# Mutating a minibinder against pufferfish cystatin-B

The target is cystatin-B, also called stefin-B, a cysteine protease inhibitor from the pufferfish Takifugu. The modelled binding site takes in its N-terminal segment, a face of its beta sheet with the adjoining loops, and its C-terminal tip.

Target sequence: METATVCVCGGWSDTMKATEEIQAKCDQLKHVIEAAEKKAFKVFKAVAYRDQIVCGTNYIVKIFVGQDLFFHVMFVETPSADGWLLLTSVIQKKDEDPLVPV

The binder is an 88-residue miniprotein that meets this site with four strands, nearby loops and a helix.

Starting binder sequence: GPKGKEKNIVVGDYKIVVFLEKDGEEYSAFLWVKRKGAANPDLQAEIPPSKDFRTVLRVIRDALREAGFSEELVREVIRVAEEFKKQL

Predicted structure:
């Protein structure tokens, strides 16, 4: 009998400096984020992130989009081969706002 | 290559991501369900690959029910998964 693999969440990491790998993941989601916000971003720089190991990984990323404007973006990276990125939240924030999963 | 569809839906206080993938003749799914404002999902689950889509739906339904979600939430997730099947 086929059953789901129900995953146990790890804790959220501390806030870390964004890496080239994190930027690349954000770039894959850029069009989805732009559609959600109804904007085209000329600047799209991941600056900080936190992750949570589960089956796959959950992320929250602080993205600078120019002119002192920031977004906190949450997404899931699915486990295994293809590693699909699934957008779960996009919220406009200020630079001083802590990176809090919602 | 594999094809996938995802949708964000809301039922009551829950946000849900329903993801369905077809790779060759096999379907698989991924579920993420979180109460609004919570740091952690209430459910994050992989649905194993199957050539029989009805099996995928049964496993989804069972996982949601075992996690204690309402029948309304279960019905909405199943509806979305059925729509995705038509697109893959």
């Amino acid at each position: 009998m086929e059953t789901a693999t129900v995953c146990v969440c790890g804790g959220w990491s501390d806030t870390m400096k964004a890496t080239e790998e994190i930027q690349a993941k954000c770039d894959q989601l850029k069009h989805v984020i732009e559609a959600a916000e109804k904007k085209a971003f000329k600047v799209f720089k991941a600056v900080a992130y936190r992750d949570q190991i589960v089956c796959g990984t959950n992320y929250i990323v602080k993205i600078f989009v120019g002119q002192d404007l920031f977004f906190h973006v949450m997404f899931v990276e699915t486990p295994s081969a293809d590693g699909w990125l699934l957008l779960t939240s996009v919220i406009q924030k200020k630079d001083e706002d802590p990176l809090v999963p919602v | 290559g594999p094809k996938g569809k995802e949708k964000n839906i809301v039922v009551g206080d829950y946000k849900i991501v329903v993801f369905l993938e077809k790779d060759g003749e096999e379907y698989s799914a991924f579920l993420w369900v979180k109460r609004k404002g919570a740091a952690n999902p209430d459910l994050q689950a992989e649905i194993p690959p199957s050539k029989d889509f009805r099996t995928v739906l049964r496993v989804i339904r069972d996982a949601l029910r075992e996690a204690g979600f309402s029948e309304e939430l279960v019905r909405e997730v199943i509806r979305v998964a059925e729509e995705f099947k038509k697109q893959l």

All structures and effects on binding described here are computed estimates, not measurements. Each design mutates the working design, meaning the best binder so far, and is compared with it.

## 1. Pro41Phe

In the model, Pro41Phe renders the binder far less sticky toward the target. The loop proline rests against target Cys9, whereas phenylalanine lies against target Val54, and packing on target Ala4, Pro79 and Trp84 is lost elsewhere. In this sequence, the larger ring seems to shift the fit well beyond its own loop. Proline stays.

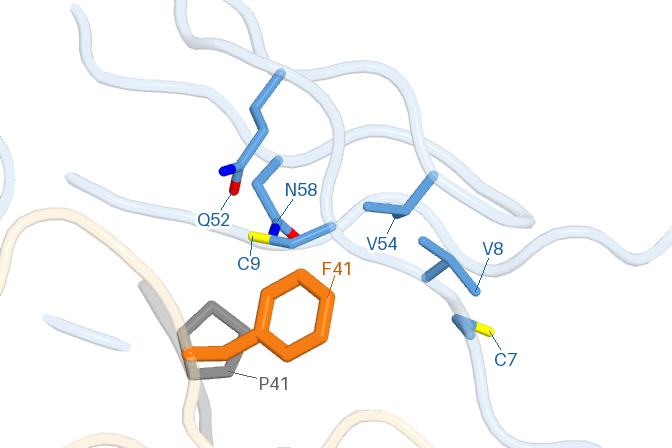
Pro41Phe, with the old side chain in gray, the new one in orange and target residues, including Cys9, Val54 and Asn58, in blue. Dashes in these pictures mark polar contacts in a single prediction; the discussion ignores those that don't recur across predictions.

## 2. Glu21Met

In the Glu21Met variant, predicted recognition of the target is about equal to that of the working design. On strand 2, the glutamate packs against and hydrogen bonds to target Trp84, but lies near the like charge of target Asp82. Methionine keeps only the packing, so relief from repulsion may offset the lost bond. The mutation is not kept.

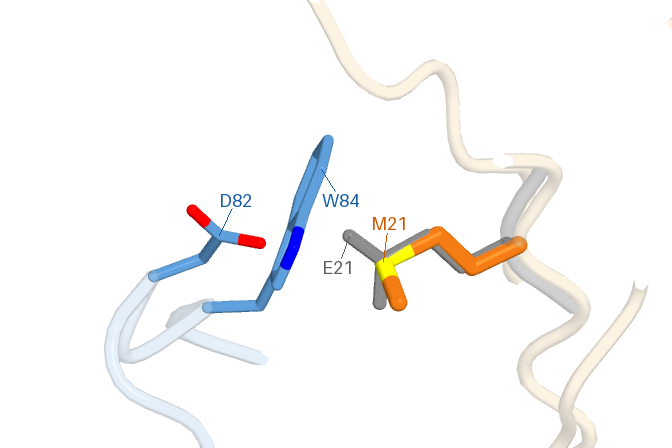
Glu21Met beside target Asp82 and Trp84.

## 3. Ala38Met

Once Ala38Met is made, the modelled interaction is essentially preserved. Either side chain at this loop position only grazes target Pro101 and Val102, so the extra hydrophobic surface probably finds little to cover. A new contact between binder Arg58 and target Met1 brings no evident gain, and alanine stays.

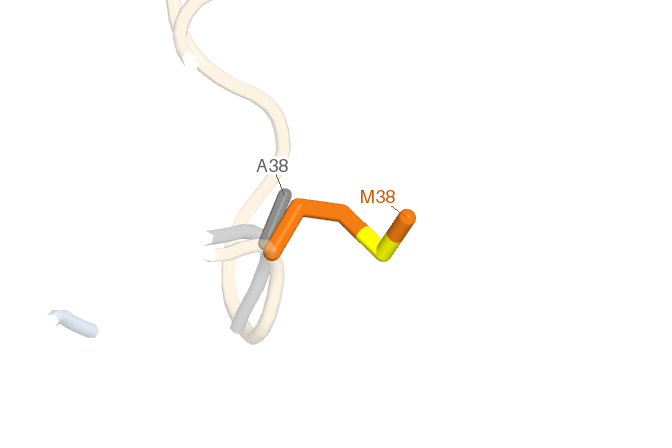
Ala38Met, with no target residue near enough to be drawn.

## 4. Glu6Asp/Asn40Asp

Carrying Glu6Asp/Asn40Asp, the binder is predicted to bind better. On strand 1, the shorter Asp6 still touches target Leu86, while Asp40 retains the loop's hydrogen bonds to target Trp12 and Gln52. Binder Val17 gains packing against target Thr88. A carboxylate may accept those bonds more strongly than an amide, but neither mutation can be credited alone. Both enter the working design.

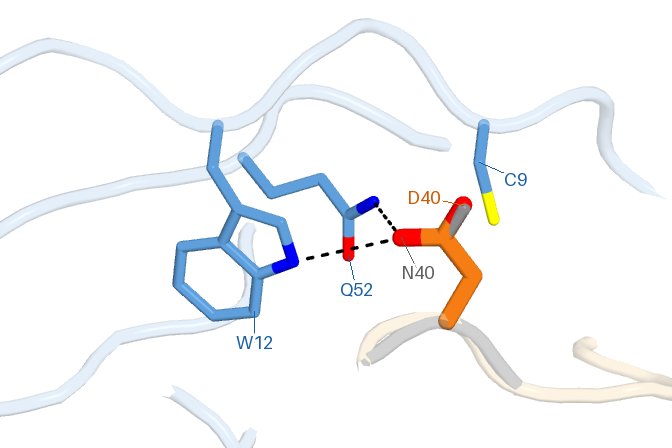
Asn40Asp with target Cys9, Trp12 and Gln52.

## 5. Pro41Ile/Arg58Val

If Pro41Ile/Arg58Val is tested, it is expected to come out far behind the working design. Isoleucine keeps contact with target Cys9 and reaches target Asn58, but binder Ala39 and Asp40 lose the loop's hydrogen bonds to target Trp12 and Gln52. On the helix, valine gives up arginine's bond to the backbone of target Glu2. Either loss could matter, and the pair is dropped.

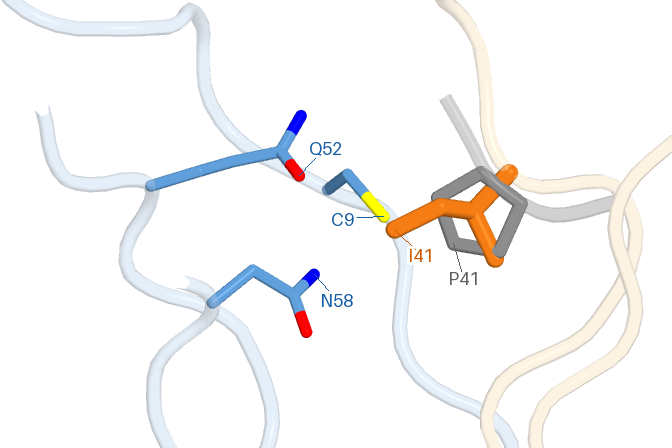
Pro41Ile with target Cys9, Gln52 and Asn58.

## 6. Lys15Tyr/Ala39Asn

The computed effect of Lys15Tyr/Ala39Asn on affinity is detrimental. Lysine on strand 2 hydrogen bonds to the backbone of target Thr88, while tyrosine finds no lasting partner. Asparagine preserves the bond from the binder's loop backbone to target Trp12. The lost lysine bond is the likelier cause, though the pairing leaves this open. Neither mutation is kept.

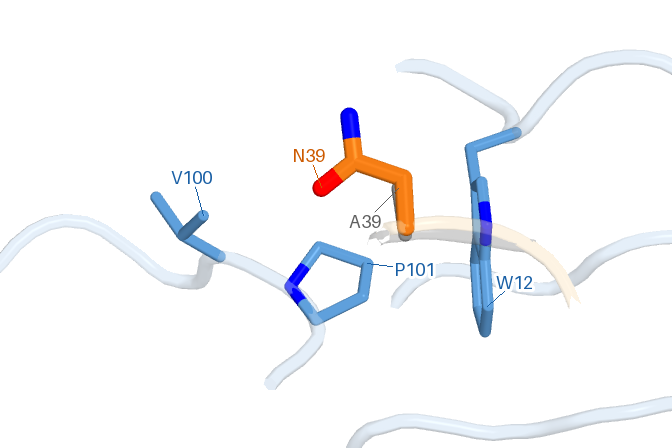
Ala39Asn near target Trp12, Val100 and Pro101.

## 7. Glu21Ile/Pro41Phe

Glu21Ile/Pro41Phe is predicted to leave the binder about as sticky as before. Isoleucine loses the contacts with target Trp84 along with the repulsion from target Asp82. Phenylalanine now touches target Cys9, Val54 and Asn58. Across the binder's sheet, Phe19 and Trp32 gain contacts as Val17 and Phe30 lose some. These shifts do not clearly explain why Phe41 is tolerated here but not in design 1. The working design stands.

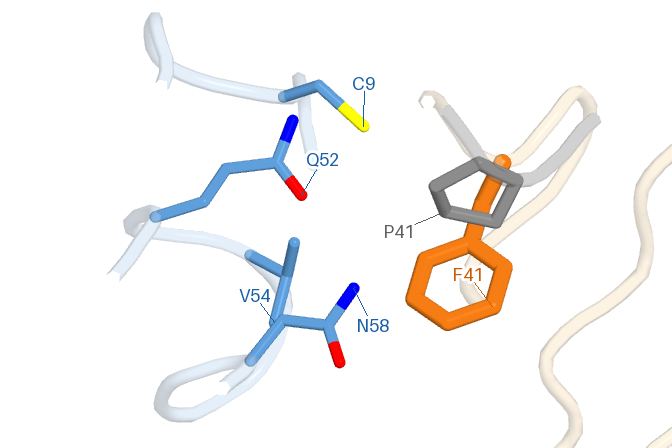
Pro41Phe with target Cys9, Gln52, Val54 and Asn58.

## 8. Lys34Met/Glu46Leu

In the Lys34Met/Glu46Leu variant, modelled recognition roughly matches that of the working design. On strand 3, methionine loses lysine's hydrogen bond to the backbone of target Val102, but binder Lys15 forms one there, perhaps compensating. On strand 4, leucine keeps glutamate's backbone pairing with target Thr5 and its packing against target Cys55 and Pro79. A few other contacts shift, and neither mutation is adopted.

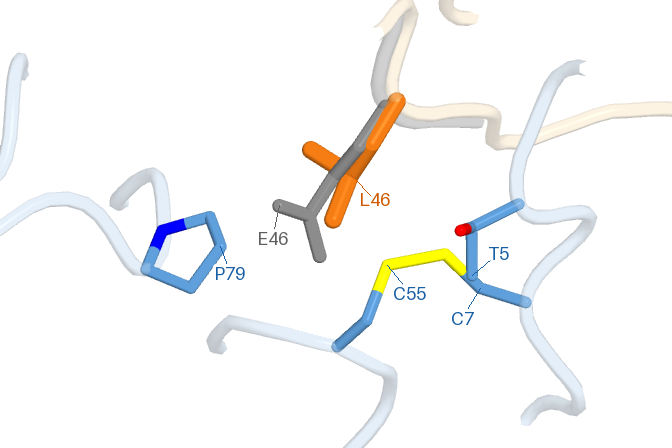
Glu46Leu with target Thr5, Cys7, Cys55 and Pro79.

## 9. Gly4Ser

Once Gly4Ser is made, the predicted interaction is undermined. Glycine on strand 1 hardly reaches target Trp84, while serine packs against it, so the contacts do not explain the decline. Glycine's backbone freedom may be useful here, and it stays.

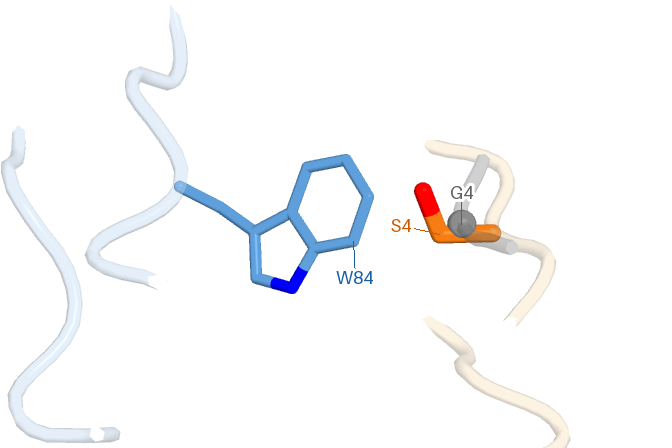
Gly4Ser next to target Trp84.

## 10. Lys15Glu/Pro41Phe

With Lys15Glu/Pro41Phe, the binder is severely impaired in predicted binding. The model cannot place it reliably, so no new contacts can be read. Glutamate cannot donate lysine's hydrogen bond to the backbone of target Thr88, and phenylalanine may disturb the loop at target Cys9, but their effects cannot be separated. Both are discarded.

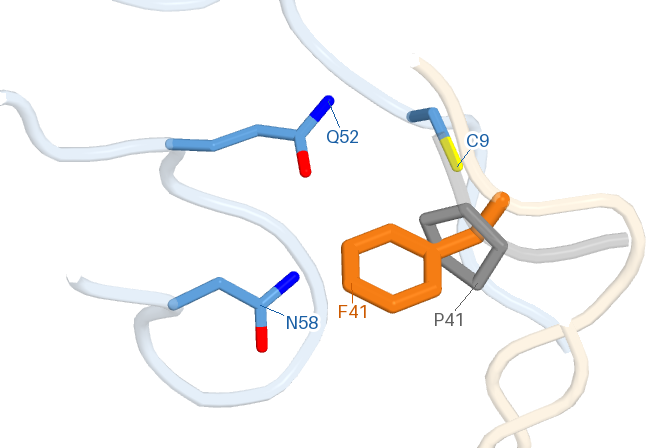
Pro41Phe with target Cys9, Gln52 and Asn58.

## 11. Ala45Gly

Ala45Gly is expected to fall far behind the working design. Alanine on strand 4 sets its methyl group against target Val6, whereas glycine only brushes target Thr5 and Val6. Among other shifts, binder Trp32 leaves target Val76. Glycine probably also loosens a strand that pairs with the target's backbone on both sides of this position. Alanine is retained.

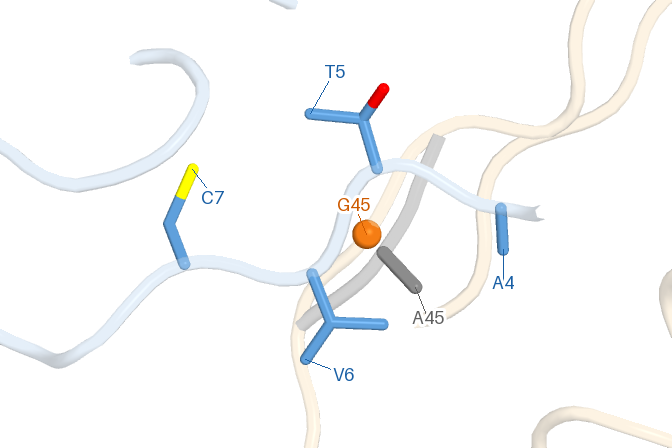
Ala45Gly opposite target Ala4, Thr5, Val6 and Cys7.

## 12. Ala45Leu

The predicted effect of Ala45Leu on affinity is detrimental. Leucine still contacts target Val6, but neighbouring binder Gln44 loses its hydrogen bond to the backbone of target Cys55. Together with the larger penalty for glycine, this suggests a position that needs a side chain but has little room. Alanine remains.

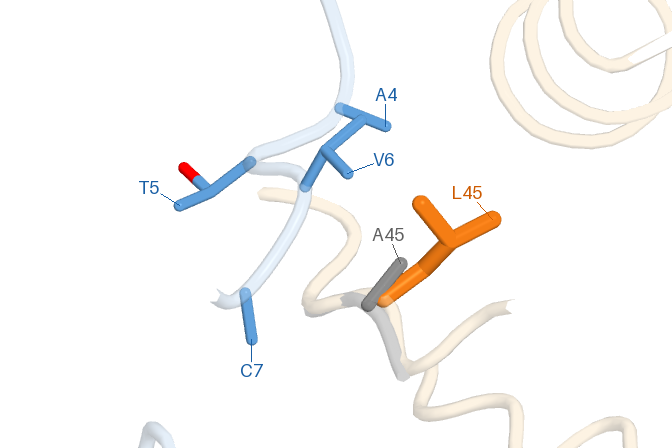
Ala45Leu opposite target Ala4, Thr5, Val6 and Cys7.

## 13. Lys34Arg/Gln44Arg

Lys34Arg/Gln44Arg renders the binder far less sticky in the model, with no dependable placement on the target. Beforehand, binder Lys34 bonds to the backbone of target Val102. Binder Gln44 pairs its backbone with target Cys7, rests on target Val54, and hydrogen bonds to target Asn58 and the Cys55 backbone. A longer, charged arginine may not fit that network, although either mutation could contribute. Neither is kept.

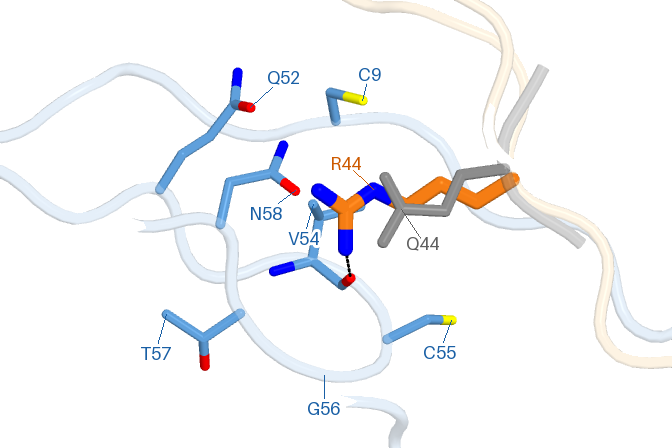
Gln44Arg among target residues including Val54, Cys55, Gly56 and Asn58.

## 14. Pro48Arg

In the Pro48Arg variant, computed recognition is much poorer. The loop proline lies against target Glu2 and Thr3. Arginine keeps the Thr3 contact and adds a backbone hydrogen bond to it, but leaves Glu2. Binder Ile47 and Val59 also lose their packing on target Ala4 and Glu2, respectively. Proline's rigidity may shape the surface that holds the target's N-terminus, and it stays.

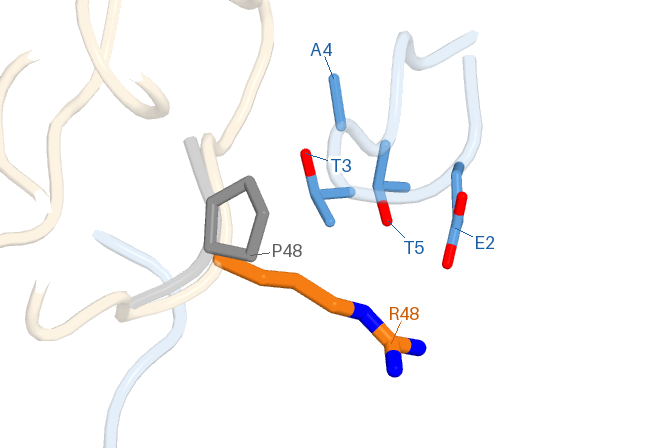
Pro48Arg alongside target Glu2, Thr3, Ala4 and Thr5.

## 15. Gln44Lys/Ser50Thr

Once Gln44Lys/Ser50Thr is made, the modelled interaction is badly undermined, and the binder's position becomes uncertain. Binder Ser50 sits in a loop without persistent target contact, so suspicion falls on Gln44, though no design isolates it. Like arginine, lysine adds positive charge and lacks the amide's ability to accept a hydrogen bond. The pair is dropped.

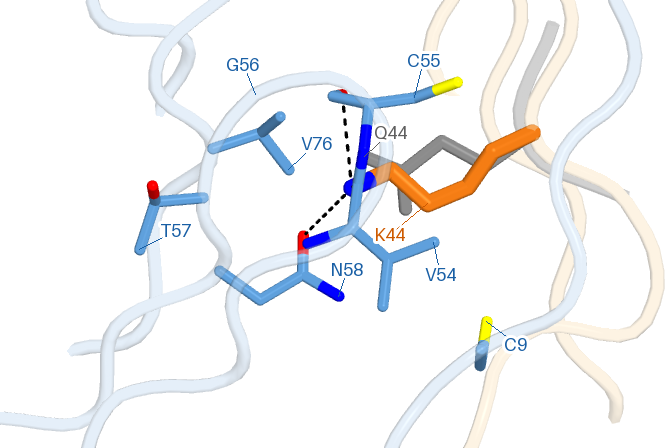
Gln44Lys among target residues including Val54, Cys55, Asn58 and Val76.

## 16. Glu21Arg

Carrying Glu21Arg, the binder is essentially unchanged in predicted binding. Arginine turns the repulsion from target Asp82 into a salt bridge but gives up the contacts with target Trp84. Since methionine also makes little difference, this position seems to contribute little overall. Glutamate stays.

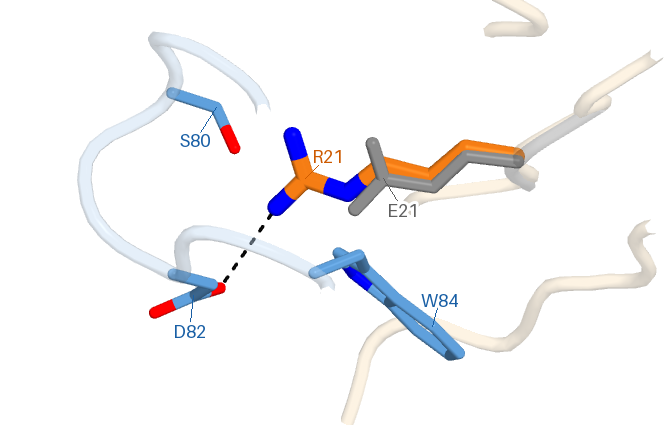
Glu21Arg with target Ser80, Asp82 and Trp84.

## 17. Ala38Val

If Ala38Val is tested, it is expected to come out about level with the working design. Like alanine, valine only skims target Pro101 and Val102. Binder Ala39 and Lys34 gain packing there, while binder Ile47 loses target Ala4. The position appears peripheral, and the mutation is not adopted.

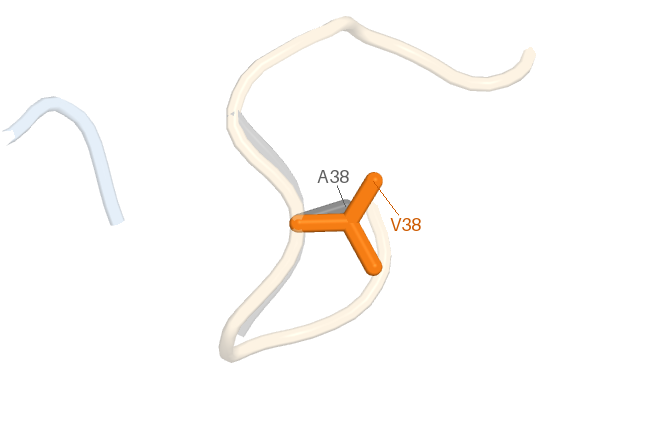
Ala38Val, with no target residue close enough to appear.

## 18. Trp32Asp

The predicted effect of Trp32Asp on affinity is beneficial. Tryptophan on strand 3 packs against target Val76 and Thr88, whereas aspartate merely grazes target Asn58. Elsewhere, binder Gln44 gains packing on target Cys55 and a hydrogen bond to the backbone of target Gly56. Binder Phe19 reaches target Thr78, while binder Ala45 loses its packing on target Val6. Removing the bulky ring may let the sheet settle more favorably, since aspartate itself shows no clear role. The mutation is kept.

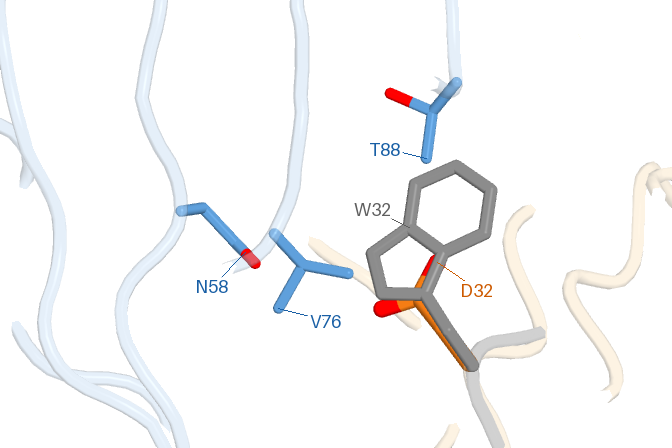
Trp32Asp with target Asn58, Val76 and Thr88.

## The resulting binder

The best design carries Glu6Asp/Trp32Asp/Asn40Asp. It is predicted to bind far better than the starting binder, with a confidently modelled interface.

Final binder sequence: GPKGKDKNIVVGDYKIVVFLEKDGEEYSAFLDVKRKGAADPDLQAEIPPSKDFRTVLRVIRDALREAGFSEELVREVIRVAEEFKKQL

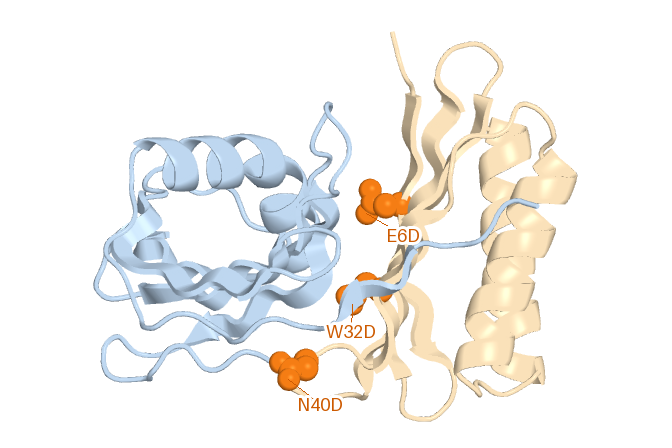
The final complex, with the target in pale blue, the binder in pale orange and the Glu6Asp, Trp32Asp and Asn40Asp side chains as orange spheres.

## What this target wants from a binder

The predictions favor a binder whose strand 4 pairs with the target's N-terminal strand, through the backbones of binder Gln44 and Glu46. Along this stretch of the binder they prefer small alanine at 45, proline at 48 and, judging from paired mutations, a neutral amide at 44. On the helix, binder Arg58 holds target Glu2 with a hydrogen bond and a salt bridge.

Hydrophobic binder residues Val17, Phe19 and Phe30 cover the patch around target Val76, Trp84 and Leu86. Polar contacts flank it, with binder Lys15 donating a hydrogen bond to the target's backbone and binder Asp40 bonding to target Trp12 and Gln52. Aspartate is favored at binder positions 6 and 40 as a pair, and over bulky tryptophan at 32. Glycine at 4 and proline at 41 are the safer choices, although one combination tolerates Phe41.

The predictions argue against glycine or leucine at binder position 45, arginine at 48 and, less certainly, positive charge at 44 or replacing Lys15 or Arg58. Binder positions 21 and 38, and 34 and 46 when changed together, accept other side chains with little predicted gain or loss.